Mutating a helical minibinder against an Actinomycetota transcriptional repressor

A tyrosine on one of the target's helices stands out at this site, offering a binder both an aromatic ring to lean against and a hydroxyl to hydrogen-bond with. The target is a transcriptional repressor from Actinomycetota, or possibly one domain of it, and the binder has 77 residues. All structures and outcomes described here are computed predictions, and none comes from an experiment.

Target sequence: MGEDLHRAVADRLDLDGQRYTSGRRTLVETLVGATRPLTAAEVVTESDLSQSSAYRNLSVLEGAGVVHRVSGTDEFARFELAEDLTDHHHHHLICESCGVVRDFTVPDALEESVDALASQVARSAGFEVRDHRLDLFGHCADCRSATQV

Starting binder: SPKEIIEERLFELIDEAYDEIFYLMAAADQLLAQLRKATDPEEKREIREELRDVREQIAALRRRLAALKRRLARVRQ

A model of the two together, with the target as the first chain:
């Protein structure tokens, strides 16, 4: 599993003329270990990378399709591994109070219903739909507790 | 060979574009941090104008990257 991931990442980087350096490997491993999409500042905190190295490597990994950018309500970009590298669709819970972004997945039967909805919308709009993401907005448990007072 | 020379030049241009993008990404995050701290409406408007400009530059560089990558793919065929 881990070796297949790093090989796939290296292959994507090679298509862009980029090398899979130790810094880029460190960043990928940081995102593998994360339970949520991370901002660039969080990547710096969670890894041994310098700030400039983290930003440079995120730029390259995003450009190669290894990492996807997710926006929270605070407008800070967050980064996660591409879904086709992880074998799972996952969606986002976004707190409007603190900006936290958390992952969730849904049962296959519900994903099939979402795909059917997407197909219906695509036909009526004349679009070819390739993928979908669900962003659910609200308030996390901590923020809900704070506002109860 | 001429093919190798073109390929090497395209790699250089792609690297330069990635470097420009990462500096702009850091600038955008710094502007967002300033925006969260600002209380003056006029200061906020100025920061948002600068943030829009930075984001437009990033978008332009991403389009340039896509074009460079298409040329690279053709050369490597």
């Amino acid at each position: 599993m881990g070796e297949d991931l790093h090989r796939a990442v290296a292959d994507r980087l090679d298509l862009d003329g980029q090398r899979y350096t130790s810094g880029r490997r460190t960043l990928v491993e940081t995102l593998v270990g994360a339970t949520r999409p991370l901002t660039a500042a969080e990547v710096v905190t969670e890894s041994d990378l310098s700030q400039s190295s983290a930003y440079r490597n995120l730029s390259v990994l995003e450009g190669a399709g290894v990492v996807h950018r997710v926006s929270g309500t605070d407008e800070f970009a967050r980064f996660e591994l591409a879904e086709d590298l992880t074998d799972h669709h996952h969606h986002h819970l976004i707190c409007e109070s603190c900006g936290v972004v958390r992952d969730f997945t849904v049962p296959d039967a519900l994903e099939e219903s979402v795909d059917a909805l997407a197909s219906q919308v695509a036909r009526s709009a004349g679009f070819e739909v390739r993928d979908h993401r669900l962003d659910l907005f609200g308030h996390c448990a901590d923020c809900r507790s704070a506002t109860q007072v | 060979s001429p093919k190798e020379i073109i390929e090497e030049r395209l790699f250089e241009l792609i690297d330069e574009a990635y470097d420009e993008i990462f500096y702009l990404m850091a600038a955008a995050d710094q502007l967002l941090a300033q925006l969260r701290k600002a209380t003056d409406p006029e200061e906020k408007r100025e920061i948002r104008e600068e943030l829009r400009d930075v984001r437009e530059q990033i978008a332009a560089l991403r389009r340039r990257l896509a074009a460079l990558k298409r040329r690279l793919a053709r050369v490597r065929q």

The tyrosine is target Y55, and binder helix 1 meets it with F22, M25, A26 and D29. Binder helix 2 presents arginines and a lysine to the target's acidic D14, D16, E62 and E75. Every mutation is in the binder. Each trial is built on and compared with the current lead, initially the starting design.

Trial 1. D19→N + R36→F + R62→Y changes both helices. Binder D19 forms a salt bridge with target R56, R36 rests against target F76, and R62 pairs with target E62. Predicted affinity falls sharply. The variant cannot be placed reliably on the target. Lost charge pairing may contribute, but the effects of the mutations cannot be separated.

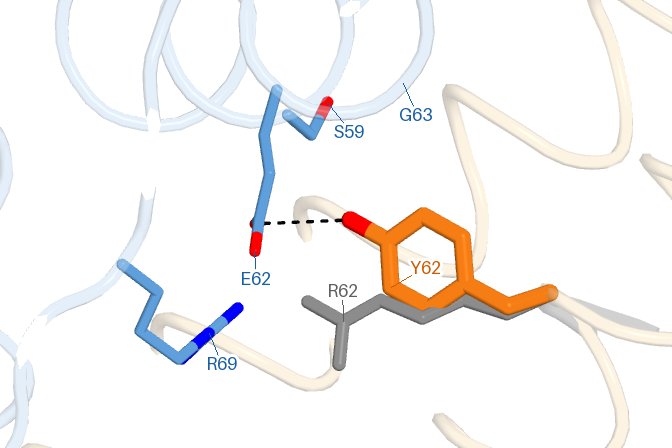
R62→Y is shown near target S59, E62, G63 and R69, with the old side chain in gray, the new one in orange and the target's residues in blue. Here and below, any dashes link polar atoms that lie close in one sampled model; the text counts only contacts that most of the models share.

Trial 2. R62→F replaces the helix 2 arginine that pairs with target E62 while lying near the positive charge of target R69. The variant is expected to be a much weaker binder. The new ring lies against target E62, and binder I21 gains contact with target S59. The missing salt bridge is a possible cost, though the contacts alone do not establish the cause.

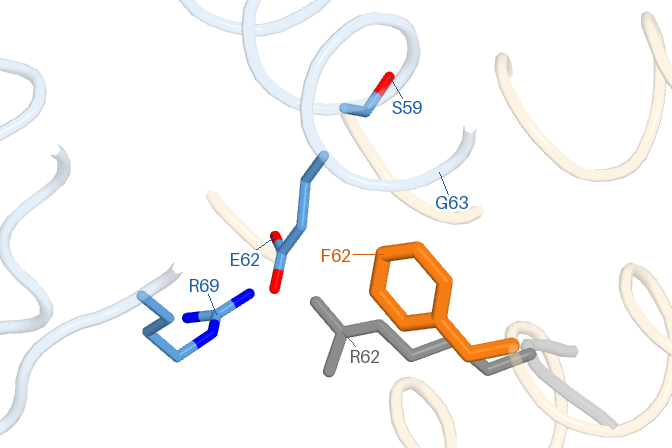
R62→F is shown with target S59, E62, G63 and R69.

Trial 3. Y18→W + L72→N + R76→D alters one end of the interface. On helix 1, Y18 hydrogen-bonds to target D16, makes a backbone hydrogen bond with target S59, and nestles among target Q18, S59, V60 and G63. On helix 2, L72 grazes target L15, D16 and G17, while R76 engages the charge and backbone of target D14. The combination is computed to be strongly unfavorable, and no dependable pose emerges. Tryptophan may not fit the tyrosine's niche, and aspartate could repel target D14.

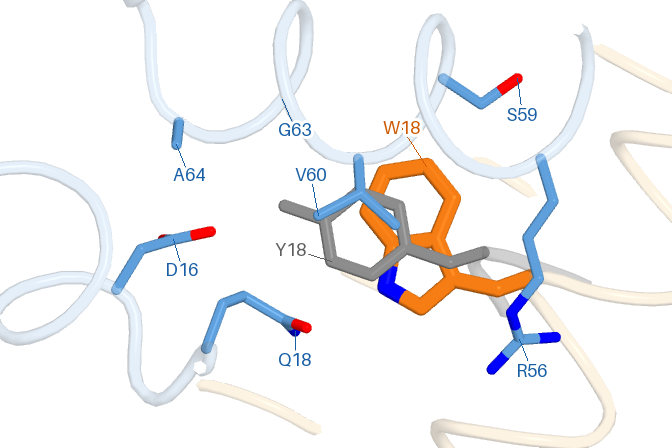
Y18→W is shown among target D16, Q18, R56, S59, V60, G63 and A64.

Trial 4. D29→A shortens a helix 1 residue that hydrogen-bonds to target Y55 and touches both that ring and target F76. Predicted affinity decreases greatly, and the binder's placement becomes uncertain. Alanine's side chain cannot accept a hydrogen bond, so the pairing of carboxylate and tyrosine hydroxyl probably helps hold the helix in position.

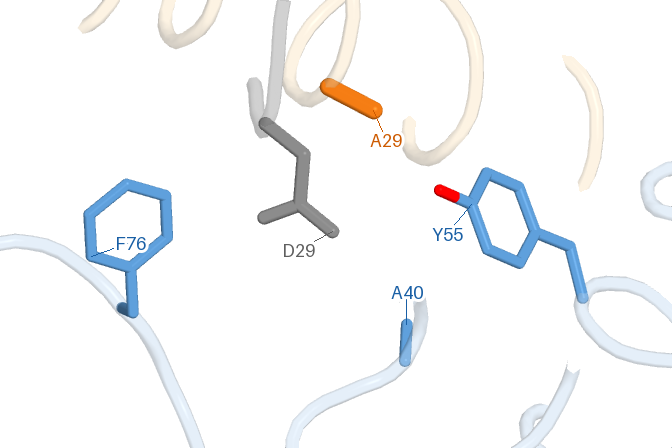
D29→A is shown with target A40, Y55 and F76.

Trial 5. M25→N changes the helix 1 methionine that lies across target Y55, S59 and F79. By the score, this variant is far inferior, and it yields no trustworthy complex. A flexible, nonpolar methionine can mold itself to aromatic rings, whereas asparagine is likely too short and polar to fill the same space.

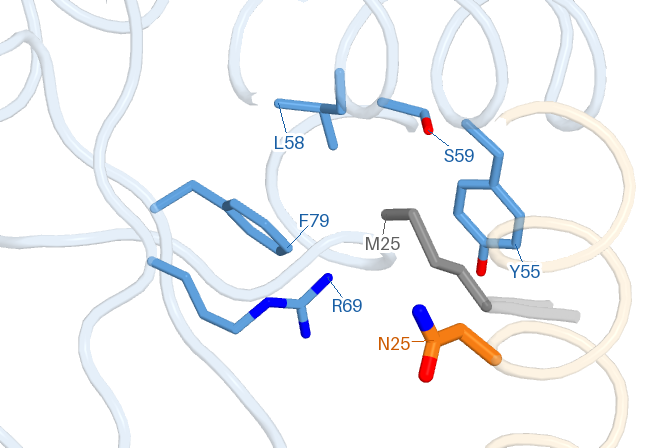
M25→N is shown with target Y55, L58, S59, R69 and F79.

Trial 6. F11→I exchanges a helix 1 ring, which rests on G17 in a target loop, for a branched aliphatic side chain. Predicted affinity rises, and the variant becomes the current lead. Binder I11 touches the same glycine, so the contacts do not explain the gain. A smaller hydrophobic group may simply sit more comfortably against the loop's backbone.

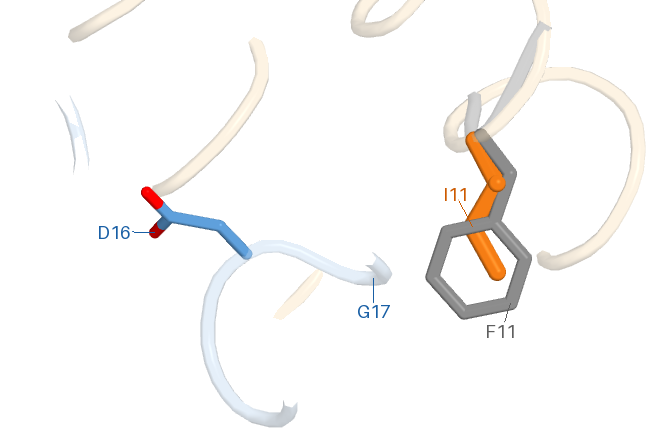
F11→I is shown beside target D16 and G17.

Trial 7. F22→V + L32→E + R55→K involves both helices. Binder F22 covers target S52, Y55 and R56, L32 leans on target E75 and F76, and R55 forms a salt bridge with target E75 and a hydrogen bond to its backbone. A much weaker binder is expected, with no reliable pose to inspect. A glutamate beside target E75 could be repelled, although either of the other mutations may also be costly.

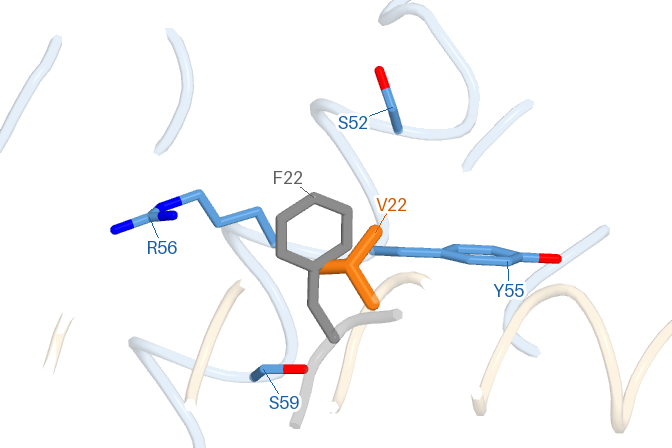
F22→V is shown with target S52, Y55, R56 and S59.

Trial 8. M25→R + A26→F + R62→F reworks the middle of the interface. Binder M25 contacts target Y55, S59 and F79, A26 sits against target Y55, and R62 pairs with target E62. The set is computed to be unfavorable. Binder R25 takes over the salt bridge to target E62 but presses against the like-charged target R69. Binder F26 meets target Q51 and Y55, while F62 only skims the surface. Elsewhere, binder D15 gains a salt bridge to target R56, I11 leaves target G17, and Y18 loses its hydrogen bonds. The new contacts apparently fail to repay those given up.

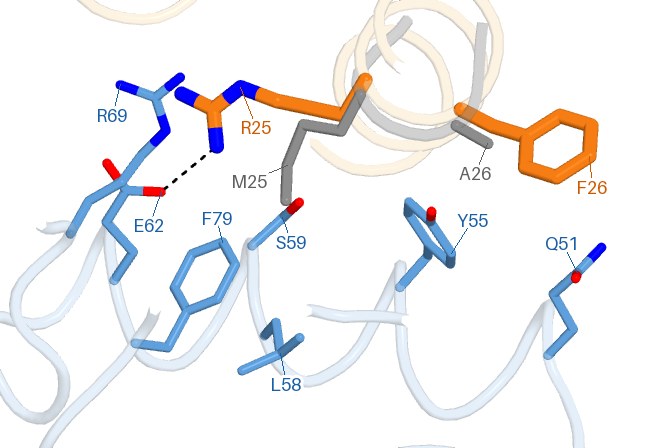
M25→R + A26→F is shown with target Q51, Y55, L58, S59, E62, R69 and F79.

Trial 9. A26→I + R62→E + K69→M replaces the alanine against target Y55, the arginine paired with target E62, and a helix 2 lysine. That lysine forms a salt bridge with target D16 and hydrogen-bonds to the backbone of target G63. There is a large fall in predicted affinity, and the binding geometry is left unresolved. Plausibly, helix 2 no longer complements the acidic surface, having lost positive charge and gained a carboxylate facing target E62.

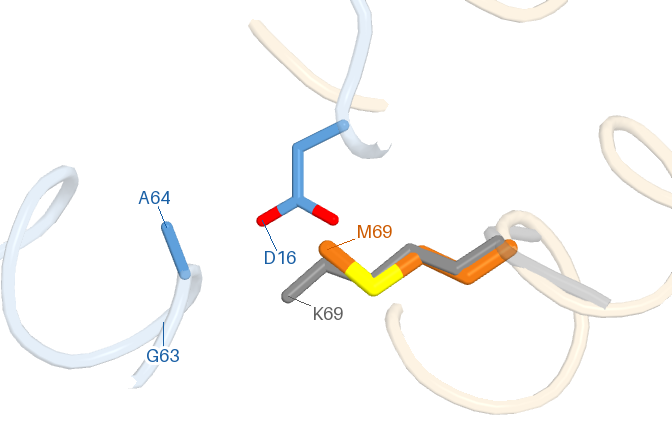
K69→M is shown near target D16, G63 and A64, with the variant laid onto the earlier design's pose.

Trial 10. L32→V shortens the helix 1 side chain that rests against E75 and F76 in a target loop. Predicted affinity decreases. Valine still reaches both residues, so no lost contact accounts for the result. Its shorter, branched shape may fit less snugly in this design.

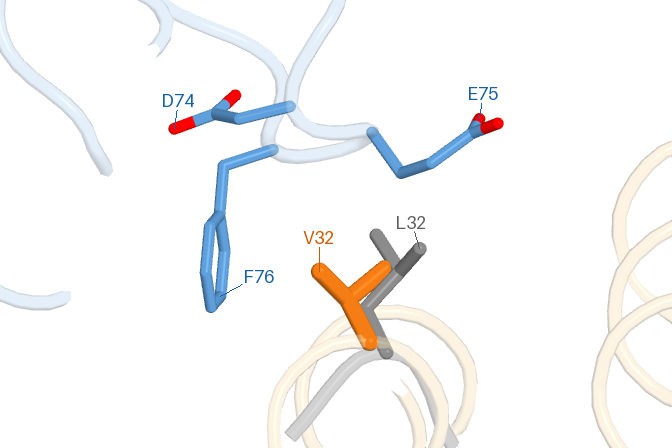
L32→V is shown with target D74, E75 and F76.

Trial 11. L32→Q + A33→G + L51→H changes residues around the same target loop. Binder L32 contacts target E75 and F76, its neighbor A33 brushes target F76, and L51 on helix 2 just reaches target E75. The result is far inferior by the score and has no well-defined pose. Polar replacements may spoil the packing against the loop, and glycine could loosen helix 1.

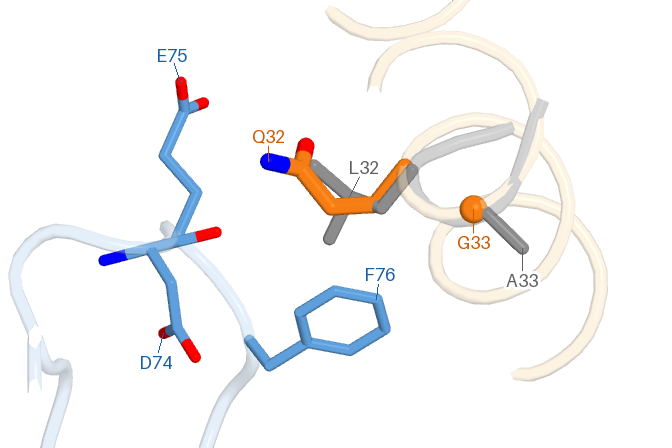
L32→Q + A33→G is shown near target D74, E75 and F76, with the variant superimposed on the earlier design's pose.

Trial 12. R55→F replaces the helix 2 arginine that holds both the carboxylate and the backbone of target E75. This mutation is computed to be highly unfavorable, and the binder finds no convincing position. A phenyl ring offers neither positive charge nor a hydrogen-bond donor, which suggests that the polar grip on this loop matters.

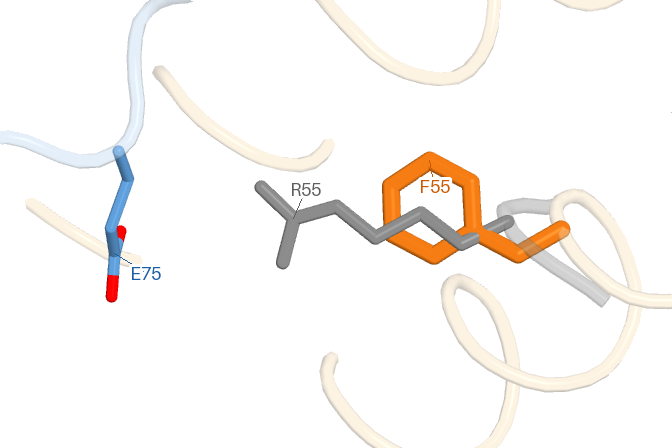
R55→F is shown with target E75.

Trial 13. L32→M puts a longer, unbranched side chain in place of the leucine against target E75 and F76. Predicted affinity falls steeply. The modelled complex is too uncertain to reveal why. Since methionine is also nonpolar, shape probably matters here as well as hydrophobicity.

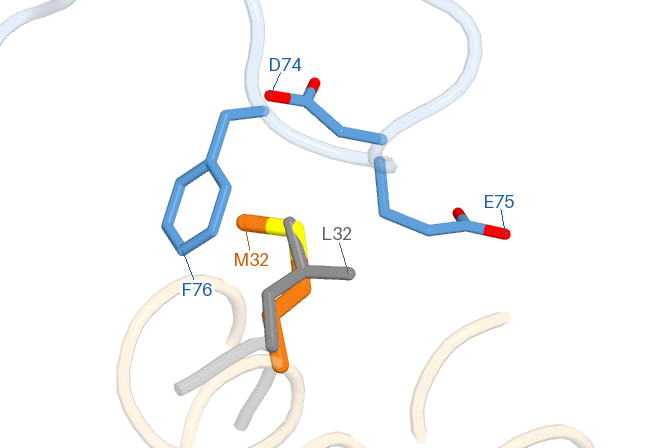
L32→M is shown with target D74, E75 and F76.

Trial 14. R36→K swaps one basic residue for another where helix 1 lies against target F76. Predicted affinity is essentially unchanged, and the current lead keeps its arginine. Lysine touches the same ring, presumably because either side chain can lay its methylene groups along an aromatic surface.

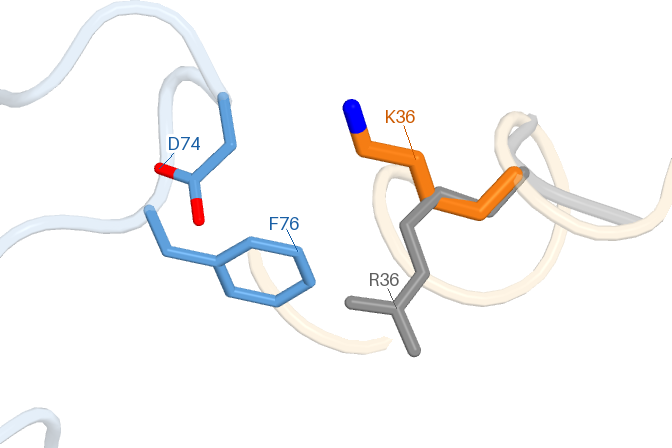
R36→K is shown beside target D74 and F76.

Trial 15. R62→W substitutes a large aromatic residue for the arginine that pairs with target E62 near target R69. By the score, the variant is about level with the current lead, and it is not carried forward. Tryptophan spreads over target E62 and G63, while binder Y18 loses its backbone hydrogen bond with target S59. Broad packing and relief of charge repulsion may offset the missing salt bridge, so losing that bridge is unlikely to be the whole explanation for trial 2.

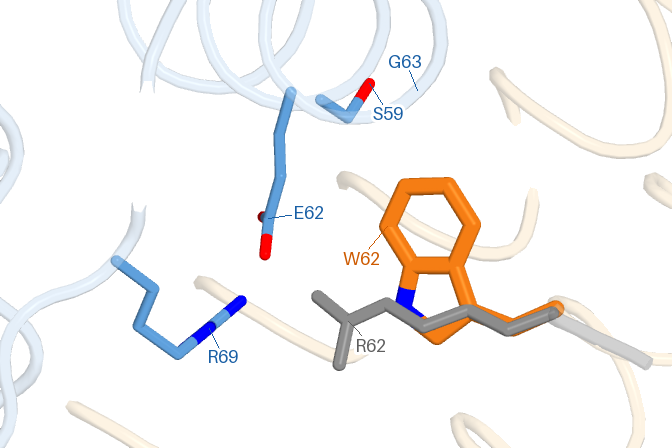
R62→W is shown with target S59, E62, G63 and R69.

Trial 16. F22→V, this time alone, replaces the helix 1 ring covering target S52, Y55 and R56. The design is expected to be a far weaker binder. Valine touches the same residues, and binder D15 gains a salt bridge to target R56. However, binder I11 leaves target G17, and hydrogen bonds disappear from binder D15 to target Q18 and from binder Y18 to target D16. These losses suggest that valine changes how helix 1 sits on the target.

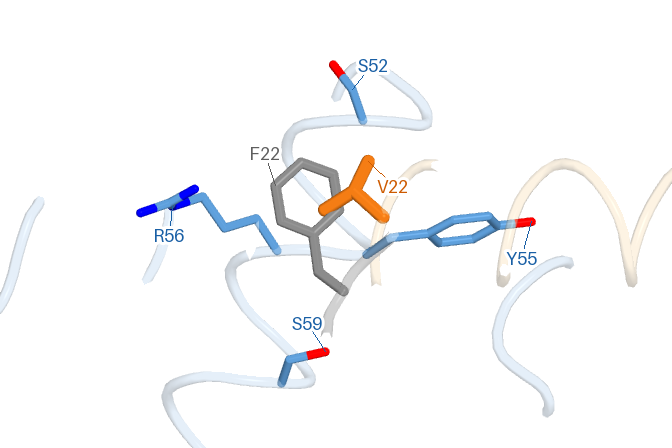
F22→V is shown among target S52, Y55, R56 and S59.

Trial 17. D15→E + F22→A + L32→V runs along helix 1. Binder D15 hydrogen-bonds to target Q18, F22 covers target S52, Y55 and R56, and L32 rests against target E75 and F76. Predicted affinity increases, and all three mutations join I11 in the current lead. Binder E15 only brushes target G17 and Q18, A22 keeps contact with target Y55 and R56, and V32 retains the leucine's partners. These contacts do not explain the gain. Alanine favors a helix more than valine does and may let it settle closely, which could account for the contrast with trial 16. Still, no single mutation can be credited, and L32→V alone is computed to be unfavorable.

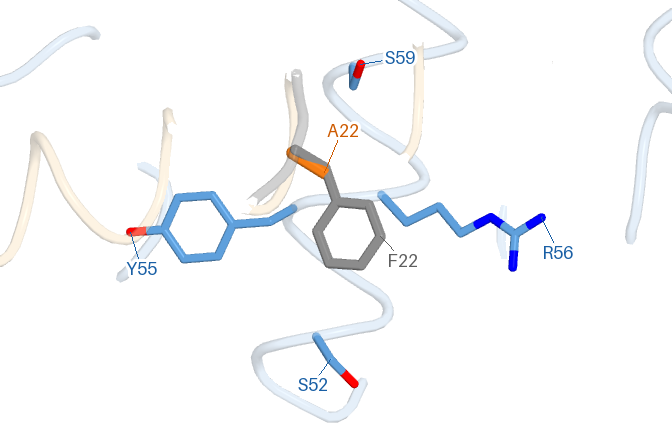
F22→A is shown with target S52, Y55, R56 and S59.

Trial 18. R36→H + I58→E + R62→F replaces the arginine against target F76, a helix 2 isoleucine with no consistent target contact, and the arginine paired with target E62. The combination is computed to be roughly neutral, so the current lead stays. Binder H36 touches target D74 and F76 and hydrogen-bonds to the backbone of the former. Binder E58 forms a salt bridge with target R69 but approaches the like-charged target E62, and F62 lies over target E62 and G63. Elsewhere, binder E15 engages target Q18 and R56, and I21 meets target S59. Binder I11, Y18 and L72 lose their packing with target G17, Q18 and D16, respectively. Gains and losses seem to cancel, and the contrast with trial 2 suggests that the effect of R62→F depends on its surroundings.

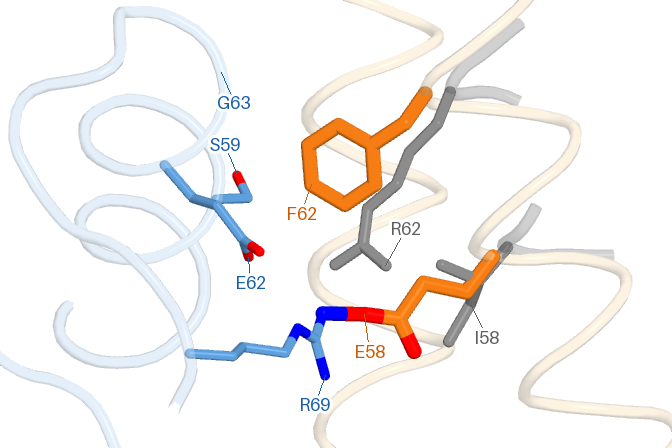
I58→E + R62→F is shown with target S59, E62, G63 and R69.

The best design overall comes from trial 17 and carries F11→I + D15→E + F22→A + L32→V. It is expected to be a much stronger binder than the starting design, and its interface is predicted with confidence.

Final binder: SPKEIIEERLIELIEEAYDEIAYLMAAADQLVAQLRKATDPEEKREIREELRDVREQIAALRRRLAALKRRLARVRQ

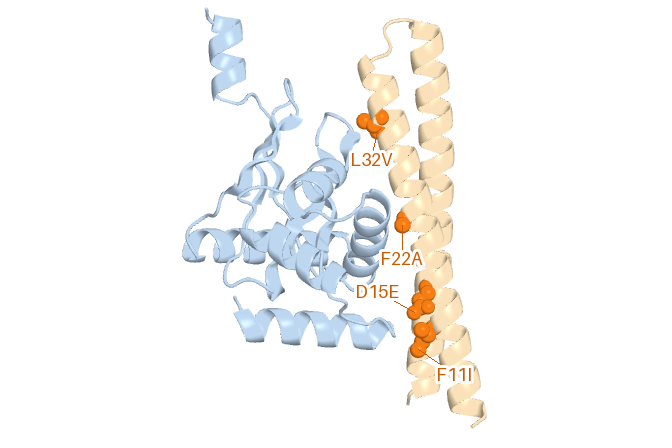
The whole final complex is shown with the target in pale blue, the binder in pale orange and the side chains that differ from the start as orange spheres.

The predictions favor a binder that meets target Y55 with both nonpolar packing and a hydrogen-bond acceptor, supplied here by M25 and D29, and that holds target E75 with an arginine at binder position 55. Single mutations support each of these choices, arguing against a short polar residue at 25, alanine at 29 and phenylalanine at 55. The modelled interface also uses binder Y18 against target D16 and S59, D19 against target R56, K69 against target D16, and R76 against the backbone of target D14. These are sensible to keep, although they are mutated only in combinations.

Elsewhere on the binder, the predictions favor isoleucine over phenylalanine at 11 and accept either arginine or lysine at 36. Position 22 takes phenylalanine, or alanine alongside E15 and V32, but valine there is best avoided. Position 32 suits leucine, or valine within that same combination, while methionine and the sets containing polar replacements fare poorly. Position 62 accepts arginine or tryptophan, with phenylalanine tolerated only alongside certain other mutations. Acidic residues at 32, 62 or 76 face target carboxylates and appear only in combinations with much lower predicted affinity, so they too are probably best avoided.